A lysine in a loop of transcription factor E from Methanocaldococcus jannaschii stood out at the modelled binding site, where both chains of an antibody Fv gathered around it. The target was this protein's TFE/IIEalpha-type helix-turn-helix domain. All structures and effects of edits were computed, not measured.

Target sequence: NDPLVQEVLFNIFEGDEKGFEVIDVLLEKGETTEEEIAKELGVKLNVVRKLLYKLYDARLVDYKRWKDEDTNWYSYTWLPTLEKLP

Starting antibody: VH: EVQLVESGGGLVQPGGSLRLSCAASGFTFSDFYMNWVRQAPGKGLEWVGEILTKDQKGTTHYAESVKGRFTISRDDSKNSLYLQMNSLKTEDTAVYYCARLPPASYKAYYYEYLISPWGQGTTVTVSS VL: DIVMTQTPLSLSVTPGQPASISCKSSQSLSINGGNFVLNWVLQKPGQSPQRLIYEGSNRFSGVPDRFSGSGSGTDFTLKISRVEAEDVGVYYCMQDLEKTTFGQGTKLEIK

This is the structural model for those sequences.
Amino acid sequence: NDPLVQEVLFNIFEGDEKGFEVIDVLLEKGETTEEEIAKELGVKLNVVRKLLYKLYDARLVDYKRWKDEDTNWYSYTWLPTLEKLP
Amino acid sequence: EVQLVESGGGLVQPGGSLRLSCAASGFTFSDFYMNWVRQAPGKGLEWVGEILTKDQKGTTHYAESVKGRFTISRDDSKNSLYLQMNSLKTEDTAVYYCARLPPASYKAYYYEYLISPWGQGTTVTVSS
Amino acid sequence: DIVMTQTPLSLSVTPGQPASISCKSSQSLSINGGNFVLNWVLQKPGQSPQRLIYEGSNRFSGVPDRFSGSGSGTDFTLKISRVEAEDVGVYYCMQDLEKTTFGQGTKLEIK
């Protein structure tokens, strides 16, 4: 889309173009999980996590946290806040 | 009990082929990425390649040293991981380990903190 | 590929004394501000590799508390507060962000 927006995102991802694929999944699905993004993109979970946290640090995504009662581990659901782009 | 058992190693001539197998038990094999790691005599560990889950289309990645010659596959119905090795070279001589390395799954992330099993290895010798 | 560089490659330690192994990656291993895709593995003589540390600083179940991991970004350290005879072997750092790569290994010996 907007070339200025793409340049900002490219810098946020530190040149990792898979970040655009993560954004595309978020825009298509809205609220989704790290696991679903990794499944959709065919990449390892840690690749997705690194990219999502770069977006989070840039305030372009947010997350909801809940506790999985079976495992006692926290799970995260991610949602875009991309309307805050300059 | 989580267990990985490699088999199929042996002596082969340069240019030959060999197929390694890894039998998995004690965990839901289909949920996990699987890896092959090798160790040449007196040398360090070298990652050979990986295969992702079927849900991620069984995507494979390889070290440059083996790309084009080795093929990783899995059969989830048999809880088995395979390594097809073609055009073998003397530098492929090593103990080959089947391993579940962290991160091991997109589905069950917490298993990476509790269990990261390695098999006992199978020896491949490539020599004239 | 991410290159993992360990120092030293060999280490001789008197029993009861501390040991320290450094691992440097060619690019950042940070997932977020507190988590890193950096693991430590030990291979004892004649054995297959065994797990020690995950995500930079977390011990796997059954690993003694004399082992500790620290570091961030590209610089990581494994420390053994008091080396014991059973700690002999080769220590590897490894990363698994996209493709797995190992450090060269650090051989720990008892003086």

Numbering is sequential along each chain. Antibody residues are marked heavy or light, and all others belong to the target. The lysine, K44, lay against heavy Y33 and heavy L52, formed a salt bridge with heavy E50, and hydrogen-bonded to the backbone of light E98. Each mutant was made from and compared with the working design, the best so far.

## Mutant 1

Heavy Y106R, A108G and Y109R changed CDR-H3. Heavy Y106 had rested on E35 and K39, while the other two positions had no lasting target contact. The predicted binding outlook was neutral, and the starting antibody remained the working design.

The pose shifted. Heavy R106 and heavy G108 only grazed the target, while heavy R109 paired with E34 and lay against R49, W73 and Y76. Repulsion from the positive R49 may have offset that attraction.

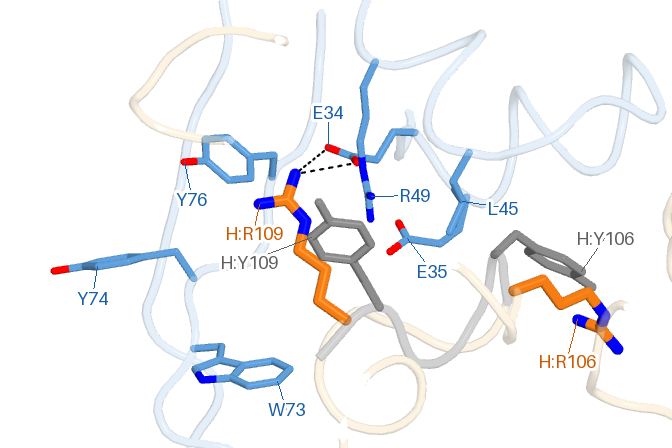
Heavy Y109R and Y106R are shown near E34, E35, R49, W73 and Y76, with old side chains gray, new ones orange and target residues blue. Each close-up shows one of several predicted models, with close polar atoms joined by dashes; the text goes by what most predictions agree on, which may be fewer bonds.

## Mutant 2

Heavy T59Q came with light N32M and E98Q. Heavy T59 had brushed G42, light N32 had leaned on Y53, and light E98 had bonded to K44 through its backbone. The computed outcome was a probable loss of binding, and the edits were dropped.

The mutant could not be placed reliably on the target, so its contacts offered no explanation.

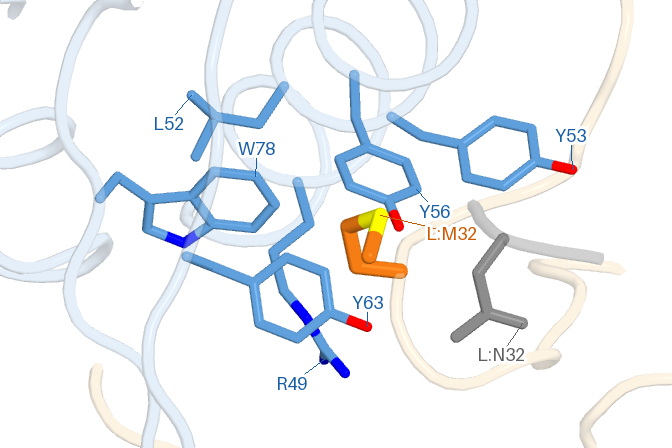
Light N32M is shown near R49, Y53 and Y56, with the old antibody laid onto the new pose.

## Mutant 3

Heavy P103G and Y106S were combined with light I31L. Heavy P103 had touched N46; heavy Y106, E35 and K39; and light I31, N46, R49 and Y53. Against the working design, predicted affinity stayed at baseline, and the edits were not kept.

In a shifted pose, heavy G103 lost steady contact, heavy S106 skimmed E35 and L45, and light L31 retained only N46. Light E55 lost its salt bridge to R49, but a new one between light E98 and K50 may have compensated.

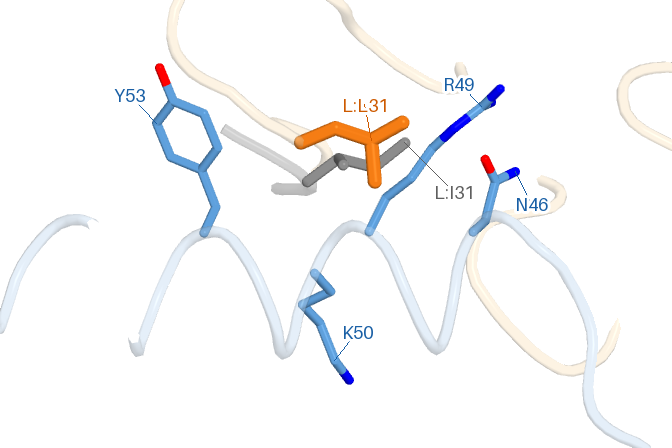
Light I31L is shown with N46, R49, K50 and Y53.

## Mutant 4

Heavy Y106R alone replaced the tyrosine lying on the helical residues E35 and K39. The modelled binding outlook was positive, and this became the working design.

The arginine formed a salt bridge with E34, pressed against Y76 and bonded to E35 through its backbone, although it approached the like-charged R49. It may have suited this acidic patch, but the benefit seemed to depend on the surrounding loop, since mutant 1 had carried the same edit without a gain.

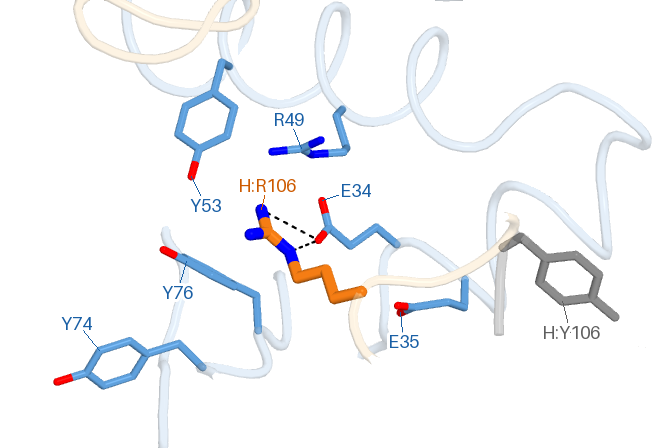
Heavy Y106R is shown near E34, E35, R49 and Y76, with the old antibody laid onto the new pose.

## Mutant 5

Heavy E50Y and T59N were joined by light I31D. Heavy E50 had paired with K44, heavy T59 had grazed G42, and light I31 had rested on R49 and Y53. The predicted outcome was a large loss of binding, and the mutant was discarded.

No dependable pose emerged. Removing the lysine's charge partner was a plausible cause, as was putting a charge into a hydrophobic contact, but the edits were not tested separately.

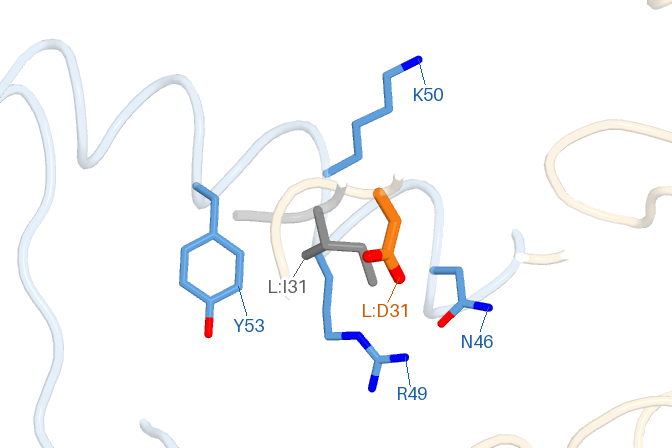
Light I31D is shown with N46, R49, K50 and Y53.

## Mutant 6

Heavy P102S replaced a CDR-H3 proline in faint contact with N46. Relative to the working design, it raised predicted affinity and was carried forward.

The serine only brushed K44 and N46, too little to explain the gain. Proline restricts the backbone, so its removal may have let the loop settle differently.

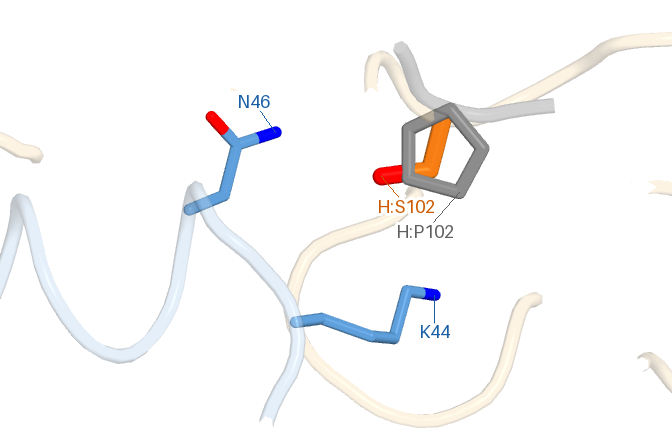
Heavy P102S is shown with K44 and N46.

## Mutant 7

Heavy A108G and Y109R returned, now with light I31V. Heavy A108 had lacked a steady contact, heavy Y109 had hydrogen-bonded to N46 and R49, and light I31 had touched N46, R49 and Y53. The computed binding outlook was neutral, so the working design stood.

Heavy G108 skimmed D68, T71 and S75, heavy R109 made a backbone hydrogen bond to W73, and light V31 met R49 and K50. Elsewhere, heavy S105 gained a bond to E35 while light N32 left Y53. Gains and losses apparently balanced.

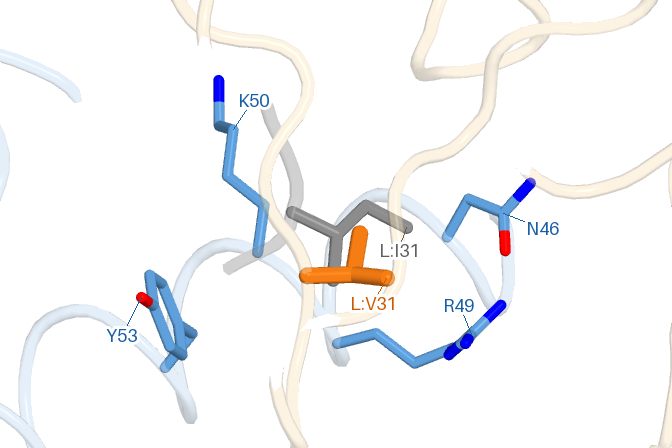
Light I31V is shown with N46, R49, K50 and Y53.

## Mutant 8

Heavy R106Y restored the original tyrosine in place of the arginine that had engaged E34, E35 and Y76. The predicted outcome was no real change in binding, and the arginine stayed.

The ring lay along the strand from W73 to Y76, and the tyrosine hydrogen-bonded to the backbone of Y74. With heavy S102 now in the loop, these contacts seemed able to stand in for the salt bridge.

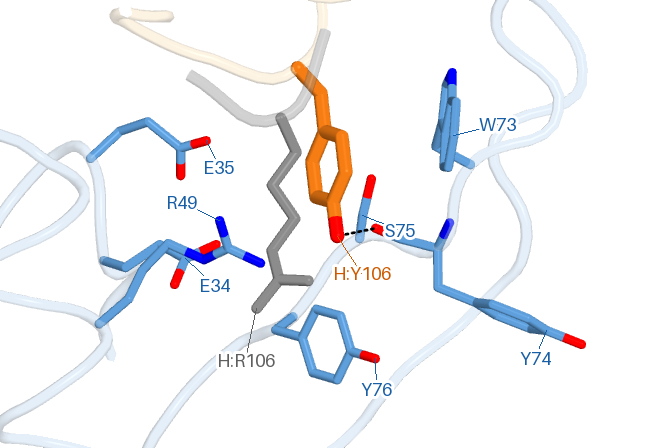
Heavy R106Y is shown with E34, E35, R49 and the strand from W73 to Y76.

## Mutant 9

Heavy A108G and Y109R were next paired with light G34L in CDR-L1. Of the old residues, only heavy Y109 had held steady contacts, to N46 and R49. Compared with the working design, the trio raised expected affinity, and all three edits were kept.

Light L34 settled against Y53, while heavy G108 grazed T71 and W73, and heavy R109 grazed T71. Heavy S105 and heavy K107 gained contacts with E35. Leucine against an aromatic ring was a plausible source of the gain, given the neutral result of mutant 7, but no mutant isolated it.

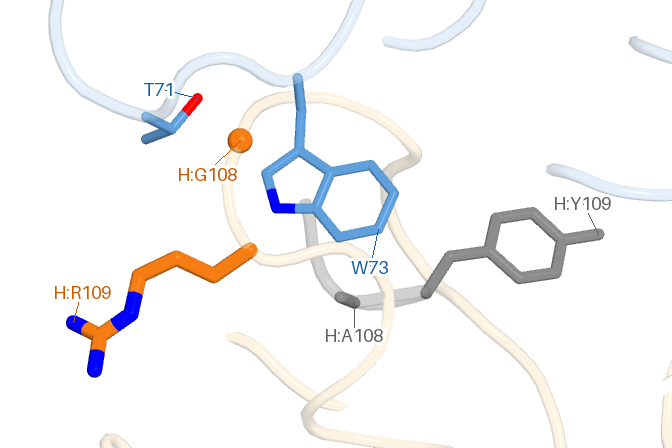
Heavy Y109R and A108G are shown near T71 and W73, with the old antibody laid onto the new pose.

## Mutant 10

Heavy K107Y replaced a lysine lying against E35. The predicted binding outlook was strongly negative, and the lysine was retained.

The tyrosine still touched E35, but hydrogen bonds from heavy S105 to E35 and from heavy T59 to G42 disappeared. Losing a positive charge beside the acidic patch, or accommodating a bulky ring, may have unsettled the wider interface.

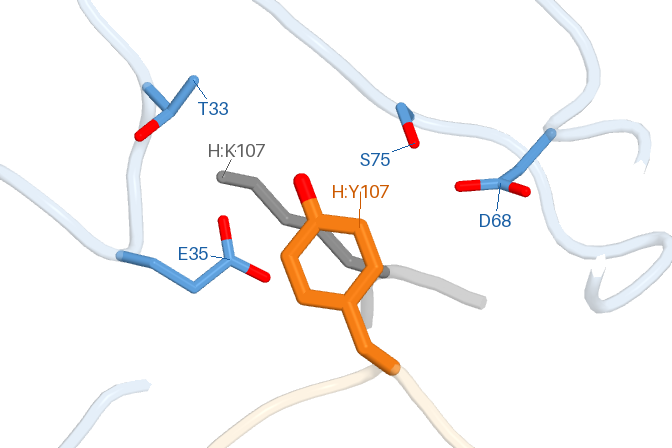
Heavy K107Y is shown with T33, E35, D68 and S75.

## Mutant 11

Heavy R106S shortened the residue that had paired with E34, bonded to E35 and leaned on R49 and Y76. The modelled outcome was essentially unchanged binding, and the edit was not adopted.

The serine hydrogen-bonded to E34 and E35, with backbone bonds to E35 and W73, while heavy R109 moved against R49 and W73. These contacts apparently made up for the arginine.

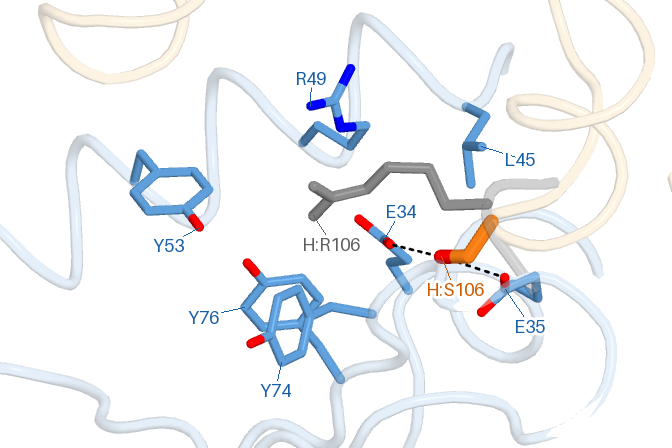
Heavy R106S is shown with E34, E35, R49 and Y76.

## Mutant 12

Heavy D55A removed a CDR-H2 carboxylate that had just reached K39. From the working design's baseline, predicted affinity fell slightly, so the aspartate stayed.

The alanine made fuller contact with K39, but heavy Q56 left A38 and heavy T59 lost its bond to G42. The closer fit perhaps could not repay those losses and a weak charge attraction.

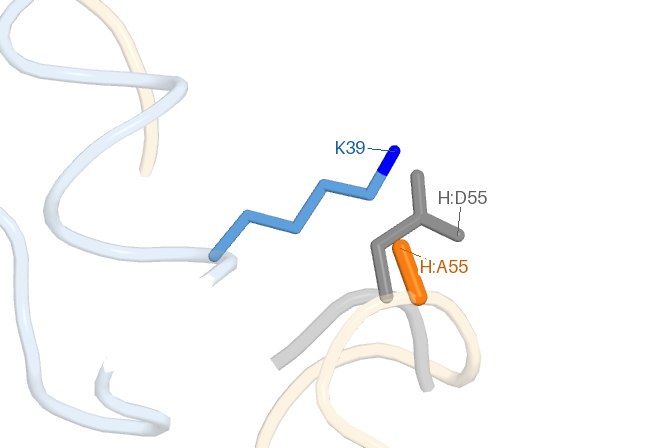
Heavy D55A is shown with K39.

## Mutant 13

Heavy Y33Q changed the CDR-H1 tyrosine that had flanked K44 and hydrogen-bonded to the backbone of L45. The computed binding outlook was negative, and the edit was dropped.

Glutamine still touched K44 but missed the L45 bond, and heavy E50 no longer fitted snugly against the lysine. The rigid ring had probably both supported K44 and positioned the hydroxyl for bonding.

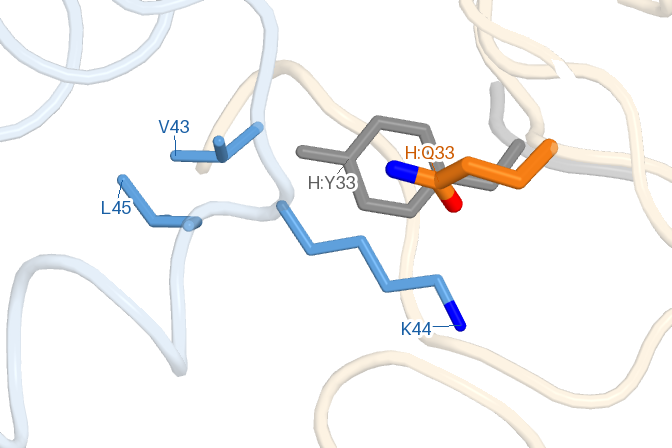
Heavy Y33Q is shown with V43, K44 and L45.

## Mutant 14

Light E55W replaced a CDR-L2 glutamate in glancing contact with R49. The predicted outcome was a large loss of binding, and the glutamate was kept.

Tryptophan lay against R49 and heavy R106 reached Y53, while heavy S105 and heavy K107 lost their contacts with E35. The edit removed a negative charge near R49, and its bulk may have displaced CDR-H3.

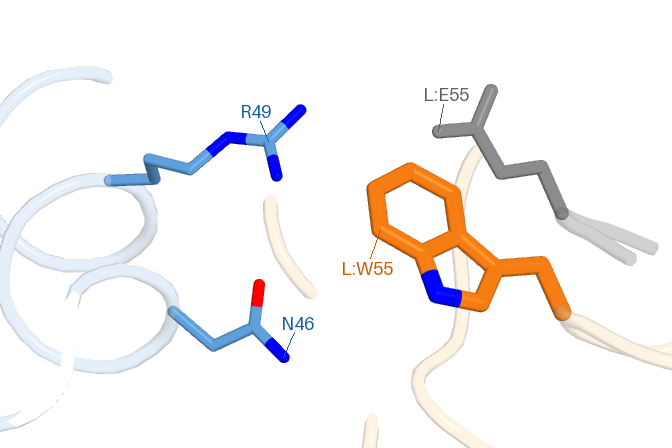
Light E55W is shown with N46 and R49.

## The resulting design

Mutant 9 was the best overall, carrying heavy P102S, Y106R, A108G and Y109R with light G34L. Its predicted binding was far better than the starting antibody's, with moderate confidence in the modelled interface.

Final antibody: VH: EVQLVESGGGLVQPGGSLRLSCAASGFTFSDFYMNWVRQAPGKGLEWVGEILTKDQKGTTHYAESVKGRFTISRDDSKNSLYLQMNSLKTEDTAVYYCARLSPASRKGRYYEYLISPWGQGTTVTVSS VL: DIVMTQTPLSLSVTPGQPASISCKSSQSLSINGLNFVLNWVLQKPGQSPQRLIYEGSNRFSGVPDRFSGSGSGTDFTLKISRVEAEDVGVYYCMQDLEKTTFGQGTKLEIK

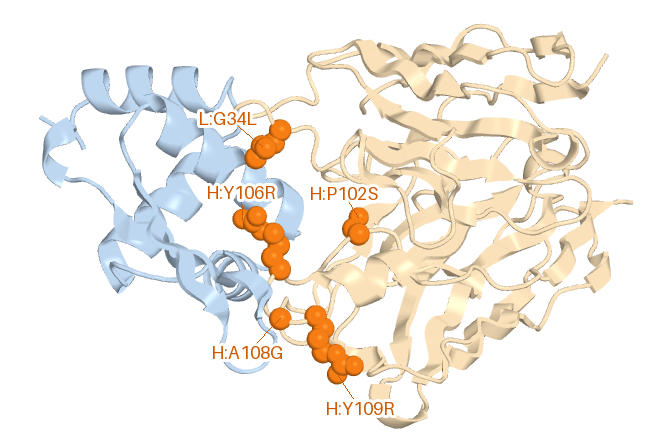
The final complex is shown with the target pale blue, the antibody pale orange and side chains that differ from the start as orange spheres.

## What the predictions favored

Around K44, the predictions favored tyrosine at heavy 33 for its ring and its bond to the L45 backbone. Hydrophobic heavy L52 and acidic heavy E50 completed that site, though neither was tested alone. Along the helix from N46 to Y53, the best design used hydrophobic side chains at light 31, 34, 36, 37 and 97.

Near E34 and E35, lysine was preferred to tyrosine at heavy 107. Heavy 106 was more tolerant, accepting arginine, tyrosine or serine in designs with the favored serine at heavy 102.

The predictions argued against swapping charged residues beside opposite target charges for large aromatics, as at heavy 107 and light 55, and mildly against removing the acid at heavy 55. A fuller local contact did not improve predicted binding in the two cases where it replaced such an acid, and both times hydrogen bonds were lost elsewhere.